# Designing an antibody Fv against a Conservatibacter flavescens nucleotidyltransferase domain

Target, a polymerase beta nucleotidyltransferase domain-containing protein (possibly one domain of it): MMFGLTQRVIDKINTVFMAYPEVEKVIIYGSRAKGTFREGSDIDLAMIGEHLNENLRSRIYWQLDDLDTPYLFDLSLLSSITNEKLIADIKRDGQPFYIKNKENE

Starting Fv: VH: EVQLVESGGGLIQPGGSLRLSCAASGLTVRRYAMHWVRQAPGKGLEWVSVLFRAGDTYYADSVKGRFTISRNNSKNTLYLQMNSLRAEDTAIYYCARTLNLALDSWGQGTLVTVSS VL: DIQMTQSPSSVSASVGDRVTITCRASQGIDSELAWYQQKPGKAPQLLIYAASTLQSGVPPRFSGSGSGTDFTLTITSLQPEDFASYYCQQSYSGPQFTFGGGTKVEIK

Predicted complex (target, then binder):
């Protein structure tokens, strides 16, 4: 179990990202990255990739939303985040969740 | 067993308003993306709106600005508020649940007739 | 917008016949396509999702194939309960679904 998620849930999520070569890396942040999460906490994800755009973010979000899991997702493009406190929180607490073309865990 | 039951349809004059309800059992409405789809008499299916689990909403261009999708989680009910109704809004309105990017559960529909 | 073109618009067939219905997308949609059956006076019912995966409880005489822009629904031996209208639907374009115009399968 990583981030309070089973490997089955993590694999479902990463299968979505694997379908999009524009996704180079995904950072998990918030309570699940800090270890302060509760059972029903959202999964907060920021995507990194030079060729990502809002259309791709929206398609990926819909596919994550359609995964038959109990979790809600907050999906953003890291490059589009302008809130300075959030940027600092991600830098401080963010952890790798998915890396393109890396061996699976 | 999943069951979706629409209600609130009826006869209304152009320019009027109606609110449709979709009461769910066997599923929790907030756990799935929920849609409204309509079918004019003798015609095919037309997508109307979606409400995603996190609360994001989207609408067909033909209804944008006039229709509002929403839910009440404590009542396990999806709604469609329809304002400024037009004759071309005459249809059977279905609510439906998304699973596997498809509409795997449908209600039996409620008829809305917009006529002078 | 992604347009879905179904053909034929109707077909007359007998019990036991093989029926093929096609659906063409105006652009590539990978395998993001579903098929629905609608009997007169009833709500649609999901038959197939992801182009070729049968929904639970759907008889194996139904099958779906295709990817990209060209998709086919096949009924290998029509039964009396299969006389209905059939619709394809794409889910590729994010929040907006688009349906084909429908194919009515009628008894000959």
């Amino acid at each position: 179990m990583m981030f309070g998620l089973t490997q089955r849930v993590i694999d479902k999520i990463n299968t979505v990202f694997m379908a999009y070569p524009e996704v180079e890396k995904v950072i998990i942040y918030g309570s699940r990255a800090k270890g302060t999460f509760r059972e029903g906490s959202d999964i907060d994800l920021a995507m990194i990739g030079e060729h990502l755009n809002e259309n791709l973010r929206s398609r990926i979000y819909w596919q994550l939303d359609d995964l038959d899991t109990p979790y809600l997702f907050d999906l953003s493009l890291l490059s589009s985040i302008t809130n300075e406190k959030l940027i600092a929180d991600i830098k401080r607490d963010g952890q790798p969740f998915y890396i393109k073309n890396k061996e699976n865990e | 067993e999943v069951q979706l039951v629409e209600s609130g349809g009826g006869l209304i004059q152009p320019g009027g308003s109606l609110r449709l309800s979709c009461a769910a059992s066997g599923l929790t409405v907030r756990r799935y993306a929920m849609h409204w789809v309509r079918q004019a008499p003798g015609k095919g299916l037309e997508w109307v709106s979606v409400l995603f689990r996190a609360g994001d909403t989207y609408y067909a261009d033909s209804v944008k600005g006039r229709f509002t999708i929403s839910r009440n989680n404590s009542k396990n009910t999806l709604y469609l508020q329809m304002n400024s109704l037009r004759a071309e809004d005459t249809a059977i309105y279905y609510c439906a649940r998304t699973l596997n990017l498809a509409l795997d559960s449908w209600g039996q529909g409620t008829l809305v007739t917009v006529s002078s | 917008d992604i347009q879905m073109t179904q053909s034929p618009s109707s077909v007359s067939a007998s019990v036991g016949d093989r029926v093929t219905i096609t659906c063409r997308a105006s652009q590539g949609i990978d395998s993001e396509l579903a098929w629905y059956q609608q009997k007169p006076g009833k709500a649609p019912q999901l038959l197939i999702y992801a182009a070729s995966t049968l929904q639970s409880g759907v008889p194996p005489r139904f099958s779906g194939s295709g990817s990209g822009t060209d998709f086919t629904l096949t009924i290998t031996s029509l039964q009396p309960e299969d006389f209905a209208s059939y619709y394809c639907q794409q889910s590729y374009s994010g929040p907006q679904f688009t349906f084909g115009g429908g194919t009515k399968v009628e008894i000959k």

The site spans a helical stretch of the target from Asn55 to Asp66, the loop from Asp68 to Tyr71 and the strand at Leu72 and Phe73, with Tyr20 nearby. Numbering is sequential along each chain, not by an antibody scheme, and residues without a heavy-chain or light-chain label are the target's.

All structures and binding effects here come from computation, not experiment. Each round modifies the incumbent, the best design so far, and is compared with it. The starting Fv has no reliably predicted binding mode.

## The light-chain loops and CDR-H3

Round 1 makes light-chain E32Y and P95K, and the prediction is that they strengthen binding. A defined complex emerges: light-chain Tyr32 rests against Gln63 and hydrogen-bonds to it, while light-chain Lys95 lies along Glu54 and Ser58, forming a salt bridge with the glutamate. Losing an acid and gaining a base may suit this acidic region, though neither substitution can take sole credit. The pair becomes the incumbent.

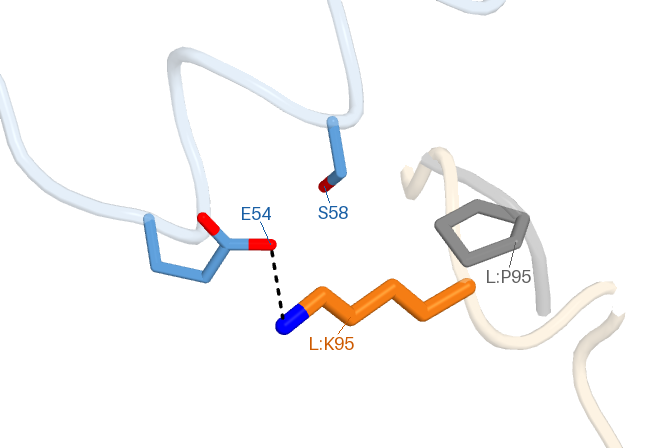
Light-chain P95K near Glu54 and Ser58, with the old binder laid onto the new pose; in close-ups the old side chain is gray, the new one orange and the target blue. Here and below, any dashes link polar atoms that lie close in one sampled model; some don't hold up in repeat predictions, and the text doesn't count them.

Round 2 introduces heavy-chain L101M and light-chain F97L. The computed outcome is a large improvement, and both are kept. Like the leucine before it, heavy-chain Met101 sits against Trp62, Gln63 and Asp66, with a backbone hydrogen bond to Asp66. Light-chain position 97 stays on Trp62.

The differences lie elsewhere. Heavy-chain Val50 reaches Trp62, heavy-chain Ala54 reaches Leu72, and heavy-chain Tyr58 bonds to Ser58, while some other contacts with Trp62 and Asp65 lapse. A flexible methionine and a smaller leucine may let the loops settle better around the helix.

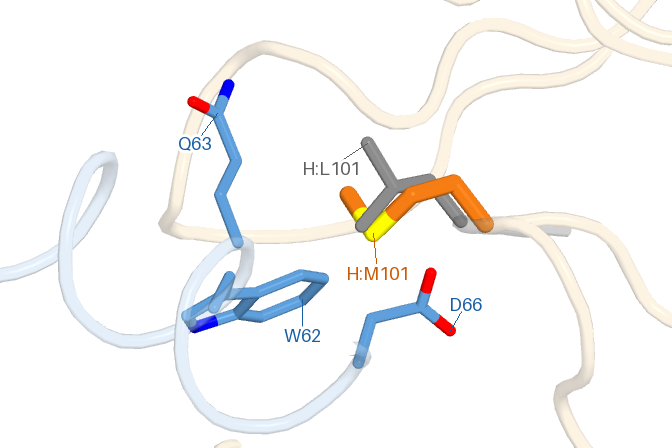
Heavy-chain L101M beside Trp62, Gln63 and Asp66.

In round 3, the variant with heavy-chain N100P and light-chain Y32L comes out far behind in predicted affinity and has no dependable placement. In the incumbent, heavy-chain Asn100 bonds to Asp66 through its backbone. Proline lacks an amide hydrogen and restricts the loop, while leucine cannot make the tyrosine's hydrogen bond to Gln63. Either could explain the loss.

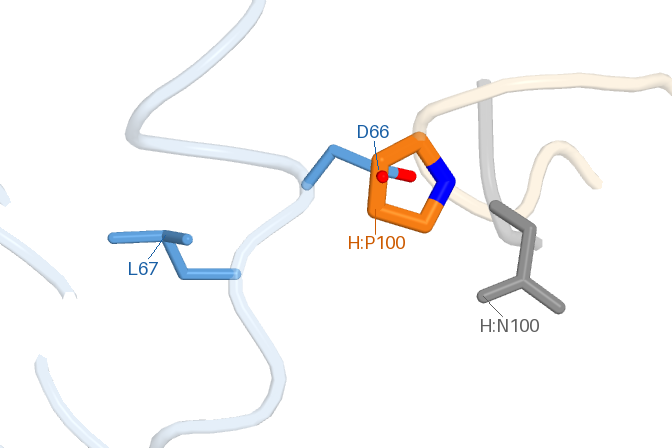
Heavy-chain N100P near Asp66 and Leu67, with the variant laid onto the earlier pose.

## CDR-H2 and the light-chain loops

For round 4, heavy-chain R53I with light-chain Y32N, the predicted change in binding is a large decrease, and the docking becomes uncertain. The incumbent's heavy-chain Arg53 forms a salt bridge with Asp65, bonds to the backbone of Asp65, Thr69 and Tyr71, and leans on Leu72. Isoleucine offers neither charge nor side-chain donors, and the light-chain asparagine lacks the ring that covered Gln63.

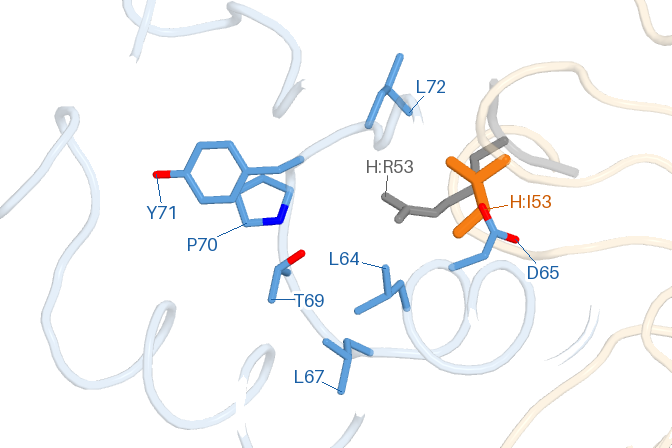
Heavy-chain R53I among target residues including Asp65, Thr69, Tyr71 and Leu72.

Round 5 tries heavy-chain A54W and light-chain G94Y, which are expected to weaken binding sharply. No trustworthy complex results. Both original residues are small and close to the target: heavy-chain Ala54 touches Leu72, and the backbone of light-chain Gly94 bonds to Ser58 and Trp62. Large rings probably crowd one or both places.

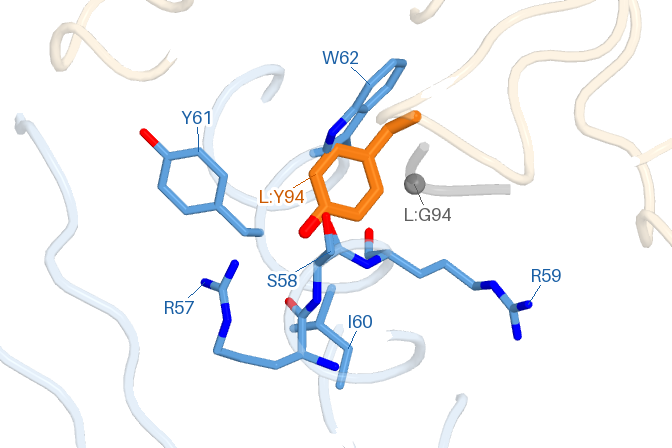
Light-chain G94Y beside the target stretch from Arg57 to Trp62, with the variant laid onto the earlier pose.

## Around Trp62 and Asp66

Round 6 brings heavy-chain T98Y and light-chain K95T. The modelled outcome is a decline. The tyrosine presses on Asp66, which the heavy-chain threonine only grazed, but heavy-chain Met101 comes off Trp62. Light-chain Lys95 by now merely brushes Asn55 and Trp62, as does its replacement. The added bulk may disturb CDR-H3, although the lost charge could also matter.

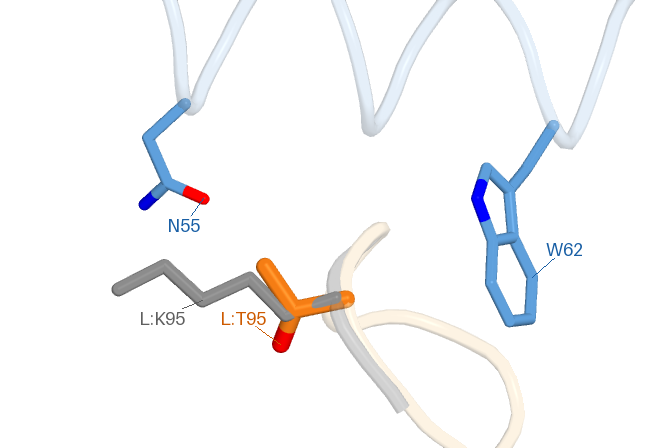
Light-chain K95T near Asn55 and Trp62.

Round 7 reverts two positions, with heavy-chain M101L and light-chain K95P, and predicted affinity falls far behind the incumbent's. The leucine keeps Trp62 and Asp66 but loses Gln63, while the proline settles against Trp62. Heavy-chain Ala54 leaves Leu72, and heavy-chain Tyr58 leaves Ser58 and Trp62. At least one of these two earlier substitutions therefore seems to support the wider fit.

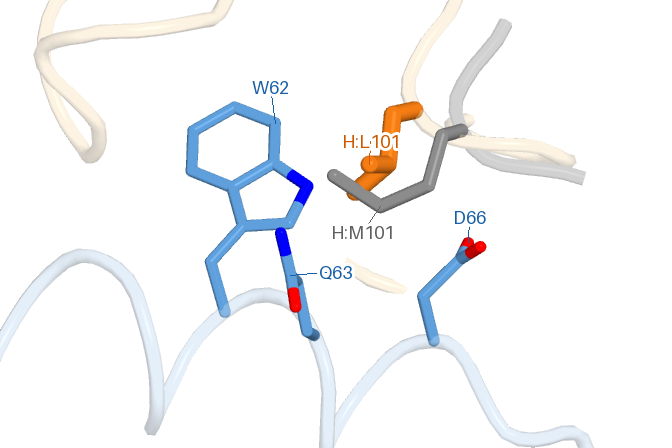
Heavy-chain M101L beside Trp62, Gln63 and Asp66.

In round 8, heavy-chain D56E and light-chain L97P register a large decrease in computed binding. The longer acid gains a salt bridge with Arg57 and stays against Tyr61, but loses the aspartate's hydrogen bond to that tyrosine. The proline still touches Trp62. Despite some new contacts, heavy-chain Val50, Ala54 and Tyr58 give up those gained in round 2, suggesting a shifted interface for which the salt bridge cannot compensate.

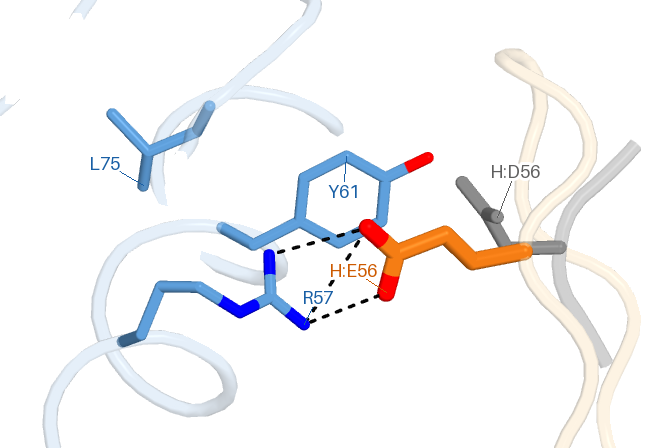
Heavy-chain D56E with Arg57, Tyr61 and Leu75.

Round 9 pairs heavy-chain M101Q with light-chain K95H, and the model suggests much weaker binding. Glutamine retains Trp62 and the backbone bond to Asp66, but no longer packs against Gln63 or Asp66. Histidine finds a hydrogen bond to Ser58, yet the same CDR-H2 contacts disappear. A polar amide may be a poor stand-in for methionine's thioether, though the histidine could share the blame.

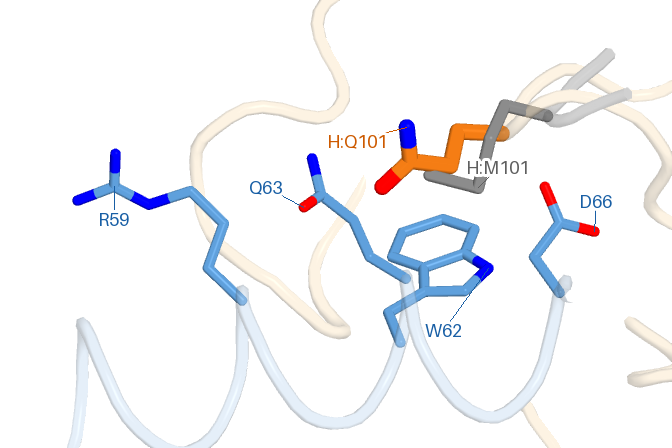
Heavy-chain M101Q with Arg59, Trp62, Gln63 and Asp66.

Round 10 makes heavy-chain F52L and T98S. The predicted outcome is an improvement, and this variant becomes the incumbent. Heavy-chain Leu52 covers Tyr61, Trp62 and Asp65, as phenylalanine did. Heavy-chain Ser98 turns a glancing contact with Asp66 into a hydrogen bond, and heavy-chain Leu99 now meets Asp68. A small hydroxyl side chain plausibly approaches the carboxylate more easily than threonine or tyrosine, but the leucine may contribute too.

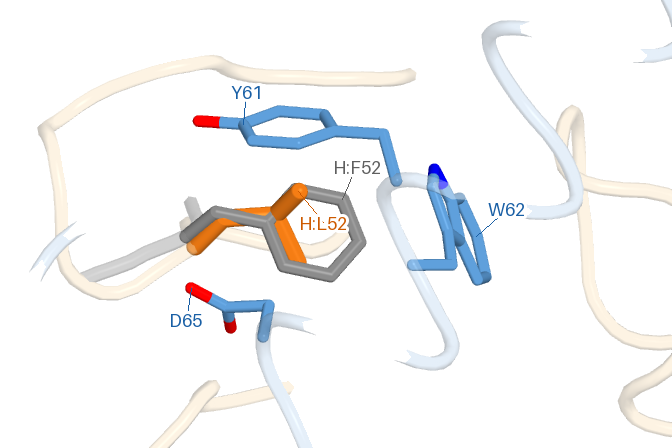
Heavy-chain F52L against Tyr61, Trp62 and Asp65.

The round 11 variant, heavy-chain L52S with light-chain Y32F, trails far behind in modelled affinity. Serine touches only Trp62, and heavy-chain Asp56 and Ala54 lose Tyr61 and Leu72 respectively. Phenylalanine still covers Gln63 but has no hydroxyl to bond with it. A new salt bridge from light-chain Asp30 to Arg59 apparently cannot offset the reduced packing and lost hydrogen bonds.

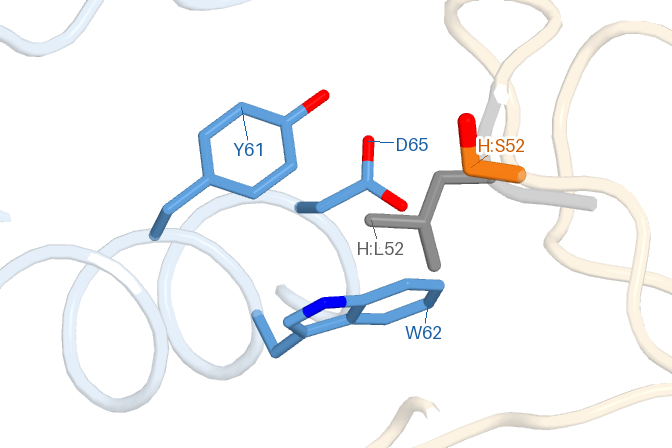
Heavy-chain L52S near Tyr61, Trp62 and Asp65.

## The CDR1 loops and the flanks of Trp62

For round 12, heavy-chain Y32I with light-chain Q27L, the computed change in binding is a decrease. The original residues only skim Asp68 and Arg59 respectively, and neither replacement holds a steady contact. However, heavy-chain Arg53 loses its salt bridge to Asp65 and its bond to Thr69, and heavy-chain Ala54 trades Leu72 for a backbone bond to Asp65. Peripheral residues may help position the loops that do the binding.

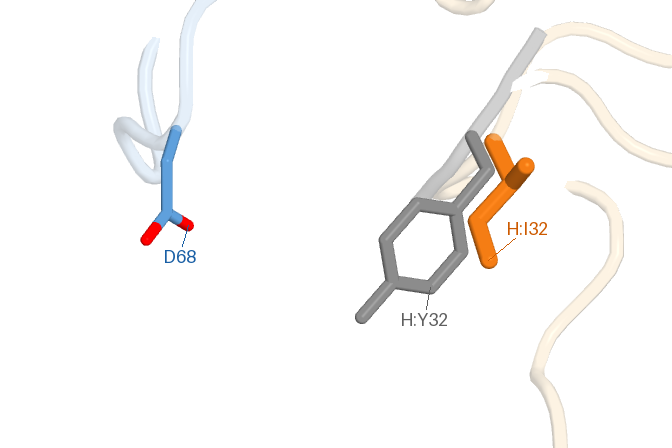
Heavy-chain Y32I near Asp68.

Round 13 tests heavy-chain Y58Q and light-chain K95V, which are predicted to weaken binding greatly. The tyrosine bonded to Ser58 and lay against Trp62, whereas glutamine makes no lasting contact. Valine touches Trp62 but forfeits the hydrogen bond that the lysine makes to Asn55 in this incumbent. Other CDR-H2 contacts with Trp62, Tyr61 and Leu72 also go, so the combination seems to loosen the whole loop.

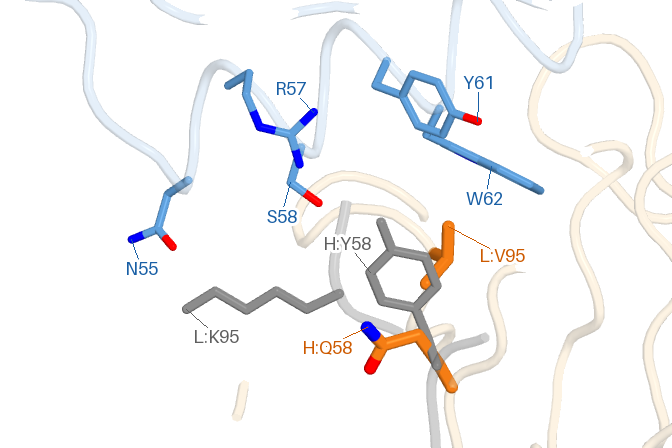
Heavy-chain Y58Q and light-chain K95V with Asn55, Arg57, Ser58, Tyr61 and Trp62.

Round 14 introduces heavy-chain Y32F and V50G. The expected outcome is essentially no change, and the incumbent stands. Phenylalanine skims Asp68 as tyrosine did, so that hydroxyl appears dispensable. Glycine gives up the valine's contact with Trp62, but heavy-chain His35 now packs there and heavy-chain Tyr58 switches its hydrogen bond from Ser58 to Trp62. These adjustments may balance the losses, which include a bond from light-chain Tyr92 to Arg59.

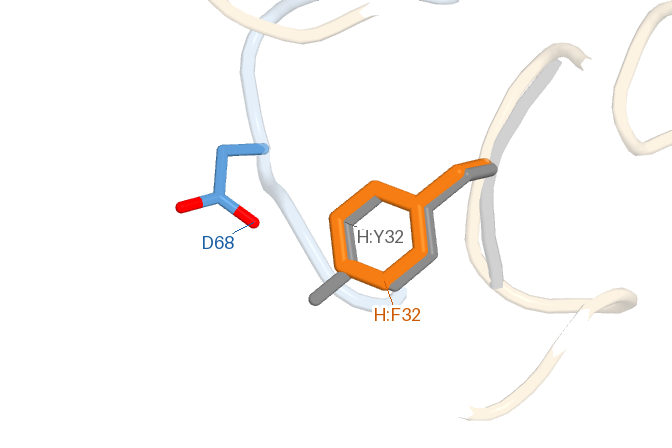
Heavy-chain Y32F near Asp68.

## CDR-H2 and the CDR3 loops

In round 15, heavy-chain L52R with M101N comes out far behind in predicted affinity. Arginine forms salt bridges with Asp65 and Asp66 and bonds to the Trp62 backbone, but abandons Tyr61. Asparagine keeps Gln63 and the backbone bond to Asp66 while losing Trp62. Nonpolar cover over the target's rings may be worth more than added charge pairs, which carry a cost in shedding water.

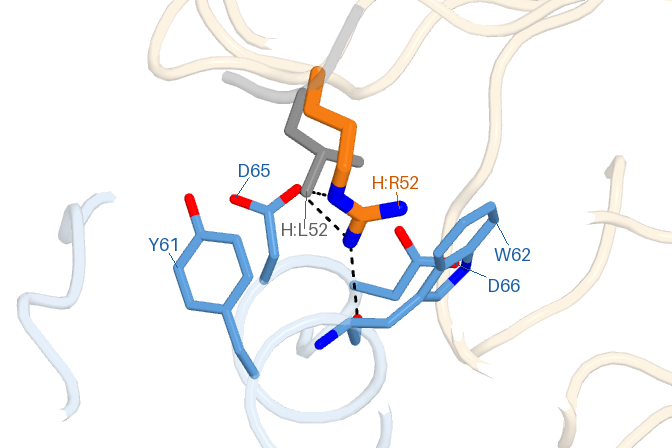
Heavy-chain L52R with Tyr61, Trp62, Asp65 and Asp66.

Round 16, heavy-chain R53N with light-chain L97P, gives a large decrease in modelled binding and no credible docked structure. Asparagine is neutral and probably too short to span Asp65, Thr69 and Tyr71 as arginine does. Proline, replacing a leucine that lay on Trp62, also featured in the round 8 decline, so the arginine's share is unresolved.

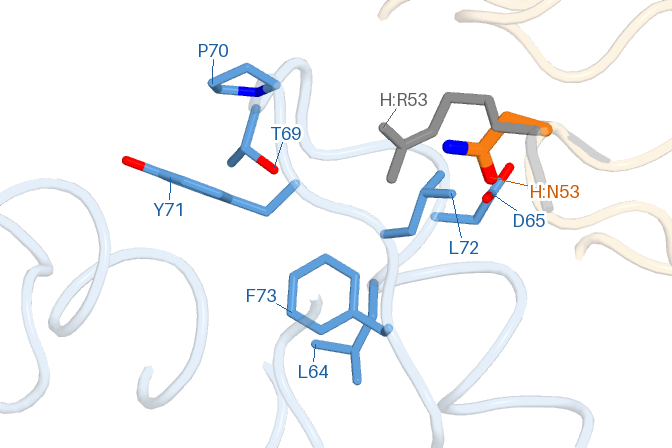
Heavy-chain R53N near Asp65, Thr69, Tyr71 and Leu72, with the variant laid onto the earlier pose.

Round 17 makes heavy-chain L52F and light-chain K95P, and the prediction is much weaker binding. Phenylalanine touches the same residues as leucine. Proline rests on Ser58 and cannot bond to Asn55. New contacts appear, including one from light-chain Tyr32 to Tyr20, but heavy-chain Tyr58 leaves Ser58 and Trp62. That also happened with this proline in round 7, which hints at the light-chain substitution without isolating it.

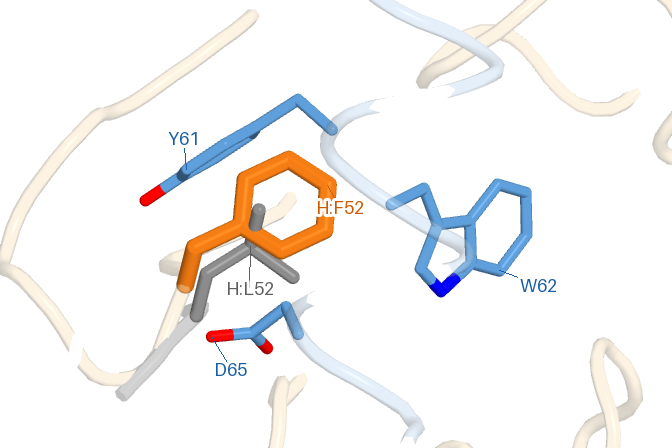
Heavy-chain L52F against Tyr61, Trp62 and Asp65.

## The resulting interface

The best design is the round 10 incumbent: VH: EVQLVESGGGLIQPGGSLRLSCAASGLTVRRYAMHWVRQAPGKGLEWVSVLLRAGDTYYADSVKGRFTISRNNSKNTLYLQMNSLRAEDTAIYYCARSLNMALDSWGQGTLVTVSS VL: DIQMTQSPSSVSASVGDRVTITCRASQGIDSYLAWYQQKPGKAPQLLIYAASTLQSGVPPRFSGSGSGTDFTLTITSLQPEDFASYYCQQSYSGKQLTFGGGTKVEIK

It carries heavy-chain F52L, T98S and L101M, and light-chain E32Y, P95K and F97L. Its interface is confidently modelled, and its predicted binding is far better than the starting Fv's.

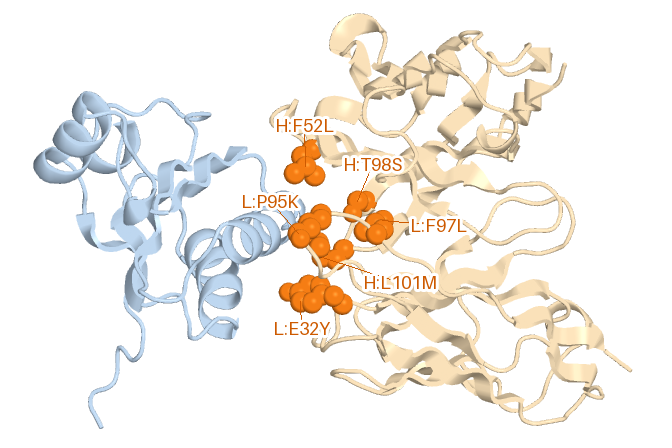
The whole final complex, with the target pale blue, the binder pale orange and side chains that differ from the start as orange spheres.

## What the target wants

Because substitutions came in pairs, preferences at individual positions are inferences. The predictions favor surrounding Trp62 with medium-sized nonpolar side chains: heavy-chain Leu52 and Met101 and light-chain Leu97. Heavy-chain Tyr58 adds a ring there, while heavy-chain Val50 appears dispensable.

Around this core, they favor specific polar partners. Heavy-chain Arg53 supplies reach and charge for Asp65 and the following loop, heavy-chain Asp56 bonds to Tyr61, and heavy-chain Ser98 joins the backbone of heavy-chain Asn100 and Met101 in holding Asp66. Light-chain Tyr32 offers Gln63 a ring and a hydroxyl, and light-chain Tyr92 engages Arg59. Light-chain Lys95 reaches Asn55, and every variant replacing it ranks lower.

The models argue for keeping heavy-chain Ala54 and light-chain Gly94 small, and heavy-chain position 32 aromatic. They disfavor prolines at the tested CDR3 positions, polar replacements at heavy-chain positions 52 and 101, and new salt bridges that come at the expense of packing around Tyr61, Trp62 and Leu72.